The target is a carbohydrate kinase PfkB domain-containing protein from Phytophthora.

Target sequence: MTQTRRHILVVGSVGAYIVVEVDRMPARGETLSASKSDTGNVYPGGKGDNQAATIAKLIGADHPTLTTKMACQFGNDNHGNMIKETLQSVGVDTSLSSQAKCSSGLAVVFVYPDGDNSIVIVSGANSA

Starting minibinder sequence: FTMIIEYDDPDESEEVRALLAGLADFLLRNSSSMSLRELERIARAYLARADSRFGRRFRLHFFD

Modelled complex:
Amino acid sequence: MTQTRRHILVVGSVGAYIVVEVDRMPARGETLSASKSDTGNVYPGGKGDNQAATIAKLIGADHPTLTTKMACQFGNDNHGNMIKETLQSVGVDTSLSSQAKCSSGLAVVFVYPDGDNSIVIVSGANSA
Amino acid sequence: FTMIIEYDDPDESEEVRALLAGLADFLLRNSSSMSLRELERIARAYLARADSRFGRRFRLHFFD
Repeated sequence: MTQTRRHILVVGSVGAYIVVEVDRMPARGETLSASKSDTGNVYPGGKGDNQAATIAKLIGADHPTLTTKMACQFGNDNHGNMIKETLQSVGVDTSLSSQAKCSSGLAVVFVYPDGDNSIVIVSGANSA
Repeated sequence: FTMIIEYDDPDESEEVRALLAGLADFLLRNSSSMSLRELERIARAYLARADSRFGRRFRLHFFD
């Protein structure tokens, strides 16, 4: 066979991102509604995930000669499963990745009307 | 960091897959204890030996 198949392997981080659109941060003890009813979704993120997903979408899942692969450690939780499945859904080969013993990293991103944001990182939210 | 390794593997060789899995595991496990420059140097040396050993071309790109 003379066909050359090229592989693009991305090695990097993945994590879960919760994006909540708000008019402002709540004061201590205050309860606020988000500015949009469809906010608060959990998205895959991280530099590695963003690169692998972008490459796979540009190539297309069924490209005859190019394969996108990802090597990372998925958390041992529902977020890790969601991130893995999302990568697979756009055609990323995850067979070189492994599952960590801890839960996924998490970031909660509050987005304001002017496009600015505040981020709370929940690194210690591991289920341990 | 993000590292991208481009390579040819027309047969989808288990040897190449195992080599890359081992390198990726090493890089991920040491990402917090080693500098990016050291990680890049090790990855390039590892892949250079792999090029010689398997007759394949690996191209590596490092991003902060």

All structures and mutational effects described here are computed predictions, not measurements.

## Candidate 1: D8E/D64N

The binder's Asp8, in its first strand, rests against target Thr4 and forms a salt bridge with Arg6, while its terminal Asp64 makes a backbone hydrogen bond to target Lys47. With D8E/D64N installed, the binder is predicted to be about equivalent, and the starting design remains the incumbent. Both replacements preserve these contacts, plausibly because glutamate keeps the charge and a backbone bond tolerates different side chains.

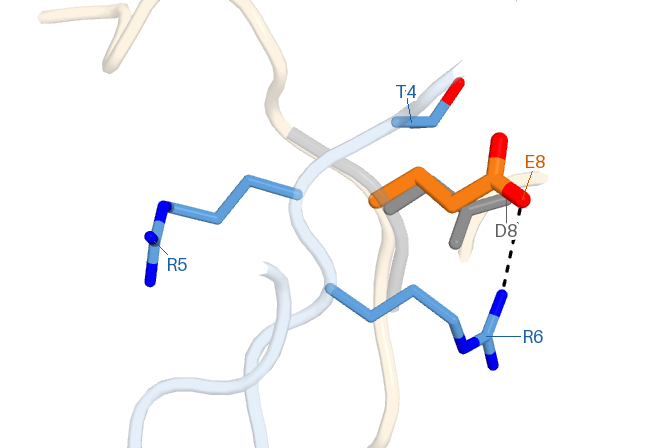
D8E beside target Thr4, Arg5 and Arg6, with the old side chain gray, the new one orange and target residues blue. These views use one predicted model apiece and draw its polar contacts as dashes; the discussion ignores those that don't recur across predictions.

## Candidate 2: E6Q/Y7F/D8Y/L28R

Alongside Asp8, the binder's Glu6 grazes the target, and its Tyr7 hydrogen-bonds to target His7 and Lys69. Leu28, in the binder's first helix, covers target Val11, Gly12 and Cys72. In this variant, the modelled interaction is weakened. The binder loses its bond to target Lys69 and its salt bridge to Arg6, and its Arg28 engages target Gln73 instead of the nonpolar patch. Uncovering that patch may be costly, although no mutation is isolated.

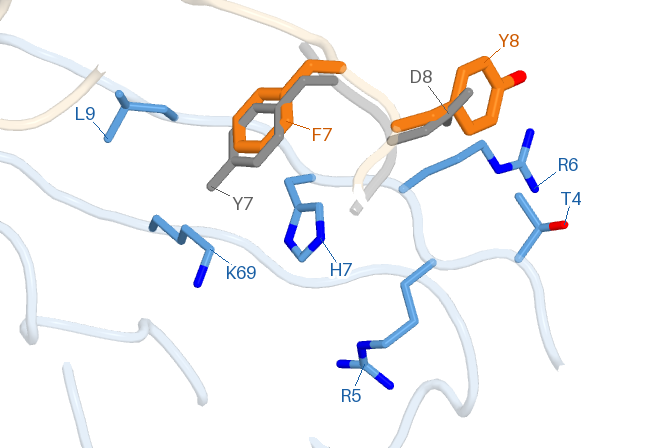
Y7F and D8Y with target Thr4, Arg6, His7 and Lys69.

## Candidate 3: D8P/D25L

These mutations replace the binder's salt-bridging Asp8 and its Asp25, a first-helix residue without a stable target partner. The result is likely a better binder, and it becomes the incumbent. Pro8 only brushes the target, but Leu25 lies against target Gln73, and binder Glu12 gains a hydrogen bond to target His7 and a salt bridge with Lys69. These gains apparently outweigh the lost charge pair.

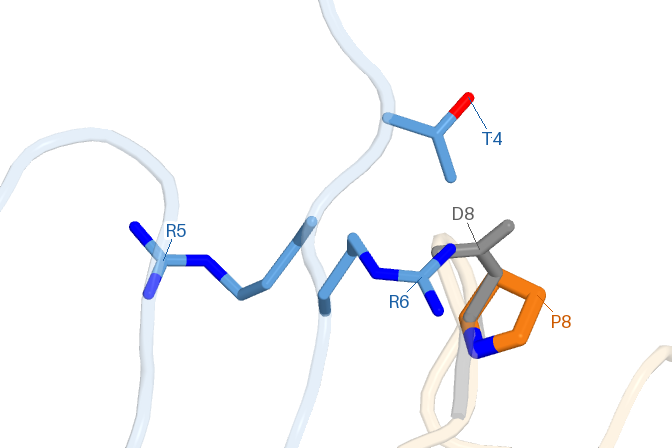
D8P with target Thr4, Arg5 and Arg6.

## Candidate 4: T2S/E12D/A24G/H61T

In the binder, strand residue Thr2 contacts target Gln51, loop residue Glu12 holds target His7 and Lys69, and helical Ala24 meets target Val11. Its second-strand His61 has no lasting contact. Predicted binding improves over the incumbent, and all four mutations are retained.

Binder Ser2 now hydrogen-bonds to target Gln51 and leans on Lys47. Its Asp12 keeps the salt bridge, but loses the hydrogen bond to target His7 and lies near the like-charged Asp93. Packing around target Val11 thins, and binder Tyr7 loses its bond to target Lys69. The serine's new bond may compensate, but the credit cannot be apportioned.

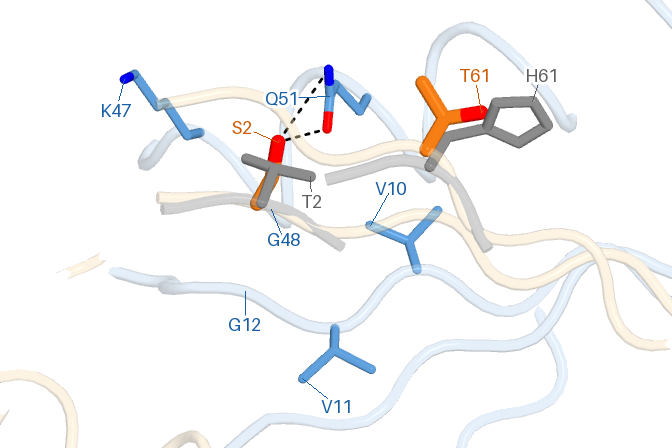
T2S and H61T, with target Val11, Lys47 and Gln51.

## Candidate 5: F1G/E14P/S52R

The binder's terminal Phe1 now only skims the target around Val11 and Lys47, and its helical Glu14 and Ser52 lie outside the interface. The combination is predicted to be affinity-enhancing and is carried forward. None of the new residues makes substantial contact, but binder Ile4 settles against target Val10. Removing a bulky, little-used ring may help the strand seat, though the helix mutations could also contribute.

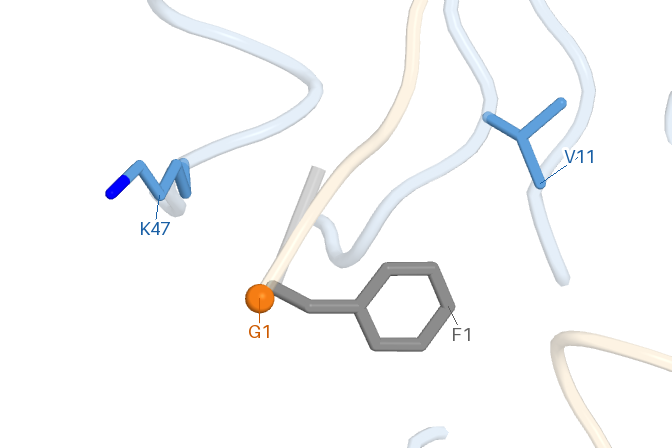
F1G with target Val11 and Lys47.

## Candidate 6: G1D/S2N/P8A/A21L

Binder Ser2 engages target Gln51 and Lys47, and binder Pro8 now rests on target Arg6. The binder's Gly1 and Ala21 make only glancing contacts. The variant is expected to lose much of its affinity and is discarded. No reliable bound arrangement emerges, so contacts cannot explain the loss. One possibility is that the start of the strand accommodates larger polar residues poorly.

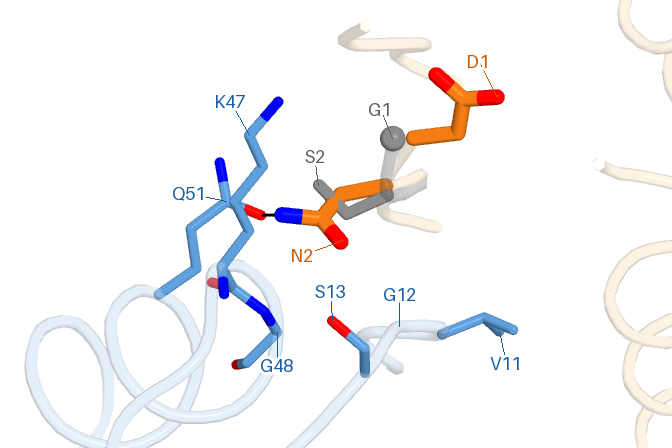
S2N and G1D with target Gly12, Lys47 and Gln51.

## Candidate 7: S32R/R56Q/D64P

Neither Ser32 in the binder's first helix nor its loop residue Arg56 consistently touches the target, and its Asp64 here only grazes target Lys47. With these mutations installed, the binder is predicted to be far inferior, and the incumbent stands. Yet binder Arg32 reaches target Ser127, and binder Tyr7 regains its bond to target Lys69. The contacts do not account for the decline.

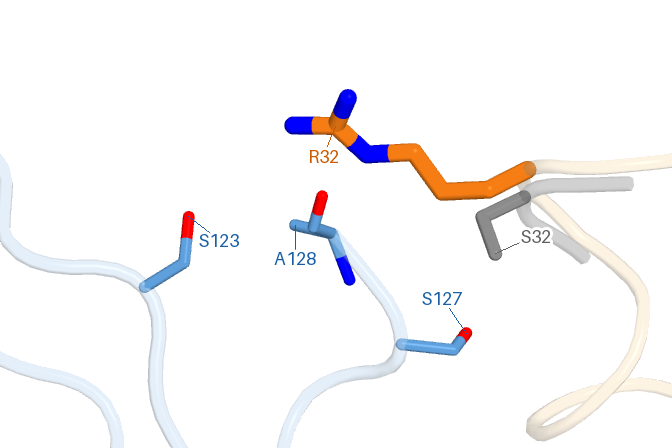
S32R with target Ser123, Ser127 and Ala128.

## Candidate 8: L19A/A50L

Leu19 and Ala50 occupy the binder's first and second helices, neither in sustained contact with the target. In the L19A/A50L variant, the computed interaction is strengthened, making it the incumbent. The new residues also stay off the interface, so the benefit is presumably indirect, perhaps a repacking of the helices that better supports the binding face.

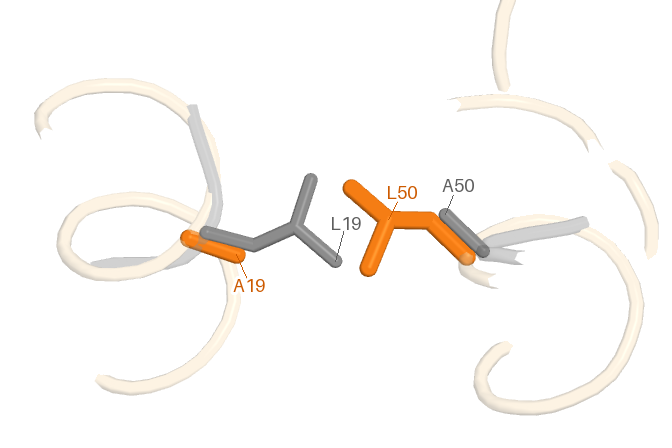
L19A and A50L, with no target residue near enough to draw.

## Candidate 9: G22R/L27M

Within the binder's first helix, Gly22 lacks a target partner, whereas Leu27 sits against target Val11. The candidate is likely on par with the incumbent and is not adopted. Arg22 finds no partner either, and Met27 scarcely reaches target Val11, suggesting that close packing from this position is dispensable.

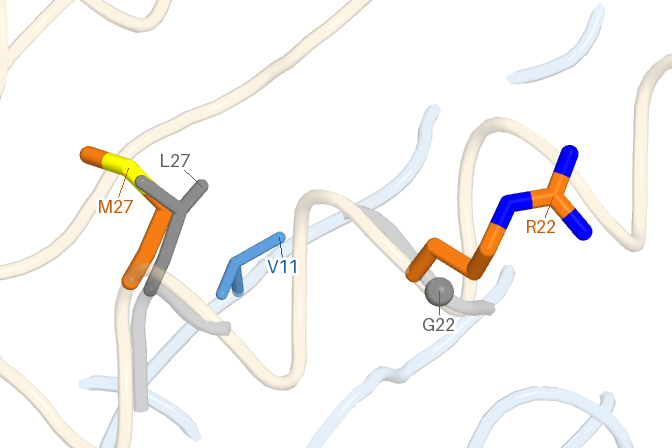
L27M and G22R, with target Val11.

## Candidate 10: I5W/E6Q/R17K/S31N

Binder Ile5 pairs its backbone with target Leu9 and packs against it, while the binder's helical Arg17 lies on target Leu96. Its Glu6 and Ser31 are peripheral. Predicted binding deteriorates sharply versus the incumbent, and no dependable complex is obtained. Tryptophan may be too large to fit beside the paired strands, although shortening binder Arg17 could also matter.

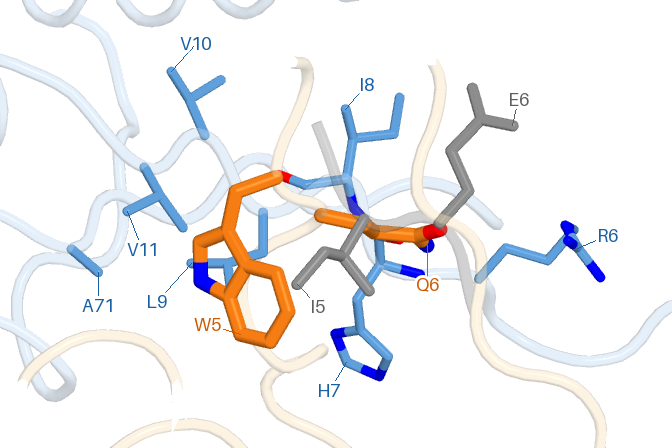
I5W and E6Q overlaid on the incumbent's pose, with target His7, Ile8, Leu9 and Ala71.

## Candidate 11: D9S/R17Q

Asp9, in the loop after the binder's first strand, makes backbone hydrogen bonds with target Arg5 and His7, and binder Arg17 contacts target Leu96. The pair is predicted to be strongly affinity-reducing and is rejected. The variant cannot be placed with confidence. Aspartate may shape the loop, and arginine's long chain may cover the leucine, but the two effects cannot be separated.

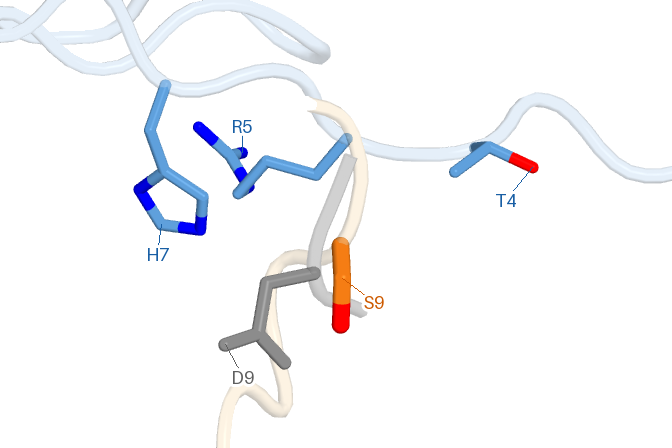
D9S with target Thr4, Arg5 and His7.

## Candidate 12: S2D/I5T/L25H/L28N

Binder Ser2 bonds to target Gln51, while the binder's Ile5, Leu25 and Leu28 cover target Leu9, Gln73 and the Val11 patch, respectively. The variant loses affinity heavily in the prediction and is set aside. Its bound position is uncertain, but making three aliphatic contacts more polar plausibly removes much of the hydrophobic burial that drives association.

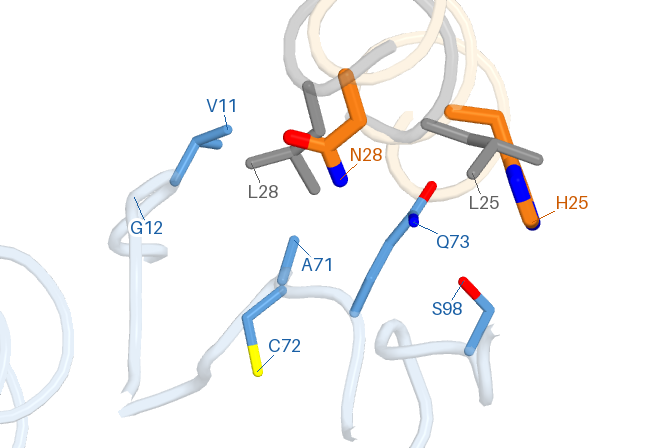
L28N and L25H overlaid on the incumbent's pose, with target Val11, Gly12, Cys72 and Gln73.

## Candidate 13: Y7Q/R17W

The binder's Tyr7 both pairs with and rests against target His7, and its Arg17 lies along target Leu96. With Y7Q/R17W installed, the binder is expected to prove greatly inferior, leaving the incumbent in place. No trustworthy pose is available. Loss of the aromatic ring, crowding by a rigid tryptophan, or both could be responsible.

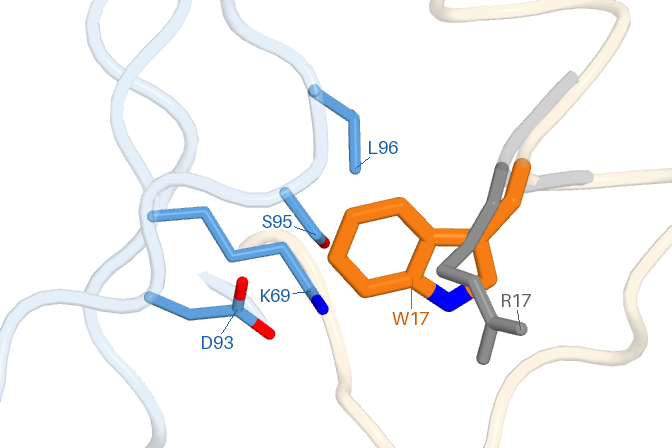
R17W overlaid on the incumbent's pose, with target Lys69, Asp93, Ser95 and Leu96.

## Candidate 14: S32R/D64P

In the present incumbent, Ser32 remains off the interface and Asp64 makes a backbone hydrogen bond to target Lys47. In this variant, the modelled interaction is preserved, without displacing the incumbent. Binder Pro64 keeps the bond, and binder Arg32 touches target Ser127. This implicates R56Q in the decline of candidate 7, perhaps through the binder's own fold, although the two backgrounds differ by L19A/A50L.

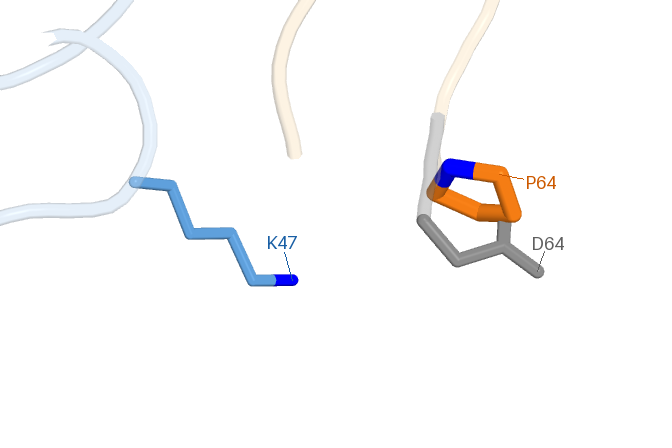
D64P with target Lys47.

## Candidate 15: G22R/S32R/E38R

Arginine replaces three helical binder residues, Gly22, Ser32 and Glu38, none with a persistent target contact. The result likely binds about as well as the incumbent, which is kept. Only Arg32 reaches the target, again at Ser127, and the added charges seem to matter little because none forms a salt bridge across the interface.

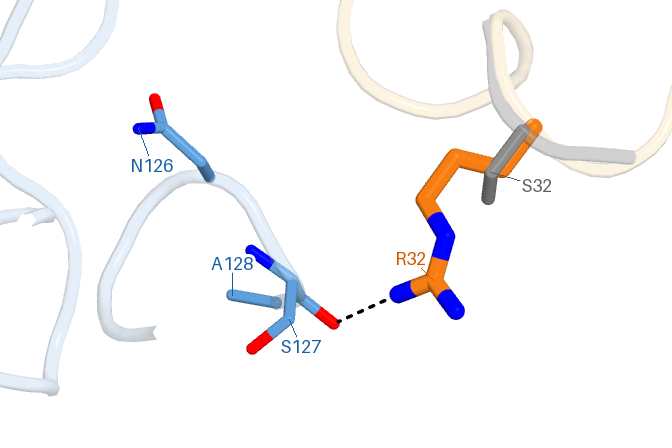
S32R with target Asn126, Ser127 and Ala128.

## Candidate 16: I4V/Y7G

Both mutations shrink side chains on the binder's first strand, where Ile4 meets target Val10 and Tyr7 meets target His7. Computed binding falls far below that of the incumbent, with no well-defined complex. Glycine removes the ring and favors strand structure poorly, making it the likelier cause, though the smaller valine may contribute.

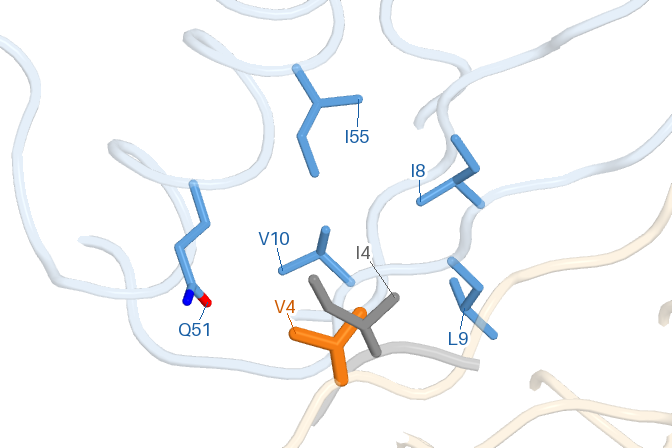
I4V overlaid on the incumbent's pose, with target Ile8, Val10, Gln51 and Ile55.

## Candidate 17: A21K/S31E

On the binder's first helix, Ala21 now contacts target Leu96 and Ser31 brushes target Asn126. The pair is predicted to be affinity-neutral and is not retained. Binder Lys21 still lies against target Leu96, probably through its aliphatic stem, while binder Glu31 gives up a contact that was already marginal.

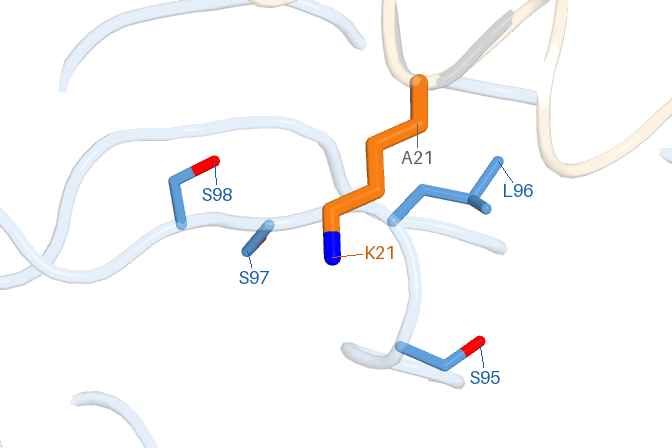
A21K with target Ser95, Leu96, Ser97 and Ser98.

## The final design and what the target favors

The best design overall is candidate 8, which carries F1G/T2S/D8P/E12D/E14P/L19A/A24G/D25L/A50L/S52R/H61T. It is predicted to bind far better than the starting design, with a confidently modelled interface.

Final sequence: GSMIIEYPDPDDSPEVRAALAGLGLFLLRNSSSMSLRELERIARAYLARLDRRFGRRFRLTFFD

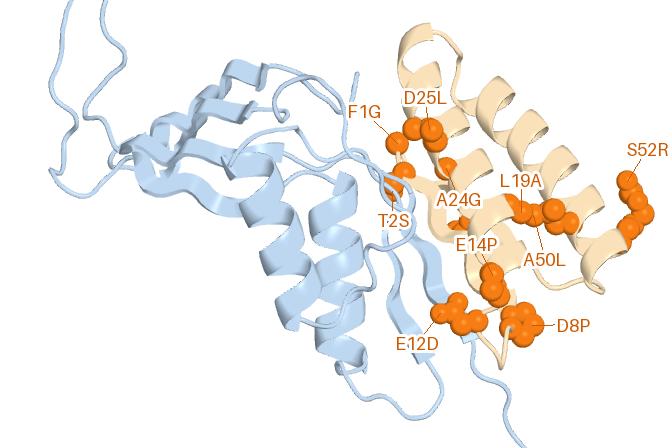
The final complex, with the target pale blue, the binder pale orange and side chains that differ from the start as orange spheres.

The predictions favor a binder that pairs a strand with the target, using the backbones of its Met3, Ile5, Tyr7 and adjoining Asp9 to bond with target Val11, Leu9, His7 and Arg5. This stretch of the binder appears best served by a small hydrogen-bonding residue at position 2, branched hydrophobic residues at 4 and 5, an aromatic ring at 7 and aspartate at 9. Binder position 8 needs no charge, while an acidic residue at 12 pairs with target Lys69.

The binder's first helix completes the interface, with leucines at 20, 25 and 28 against target Leu9, Gln73 and the Val11 patch, and arginine at 17 against target Leu96. Binder positions 21, 22, 27, 31, 32, 38 and 64 tolerate at least some substitution.

The predictions argue against polar replacements for the binder's Ile5 and Leu28, excess bulk at its position 5, loss of its ring at 7, and replacement of its Arg17 or, despite the lack of target contact, its Arg56. Because every candidate combines mutations, each of these preferences remains an inference.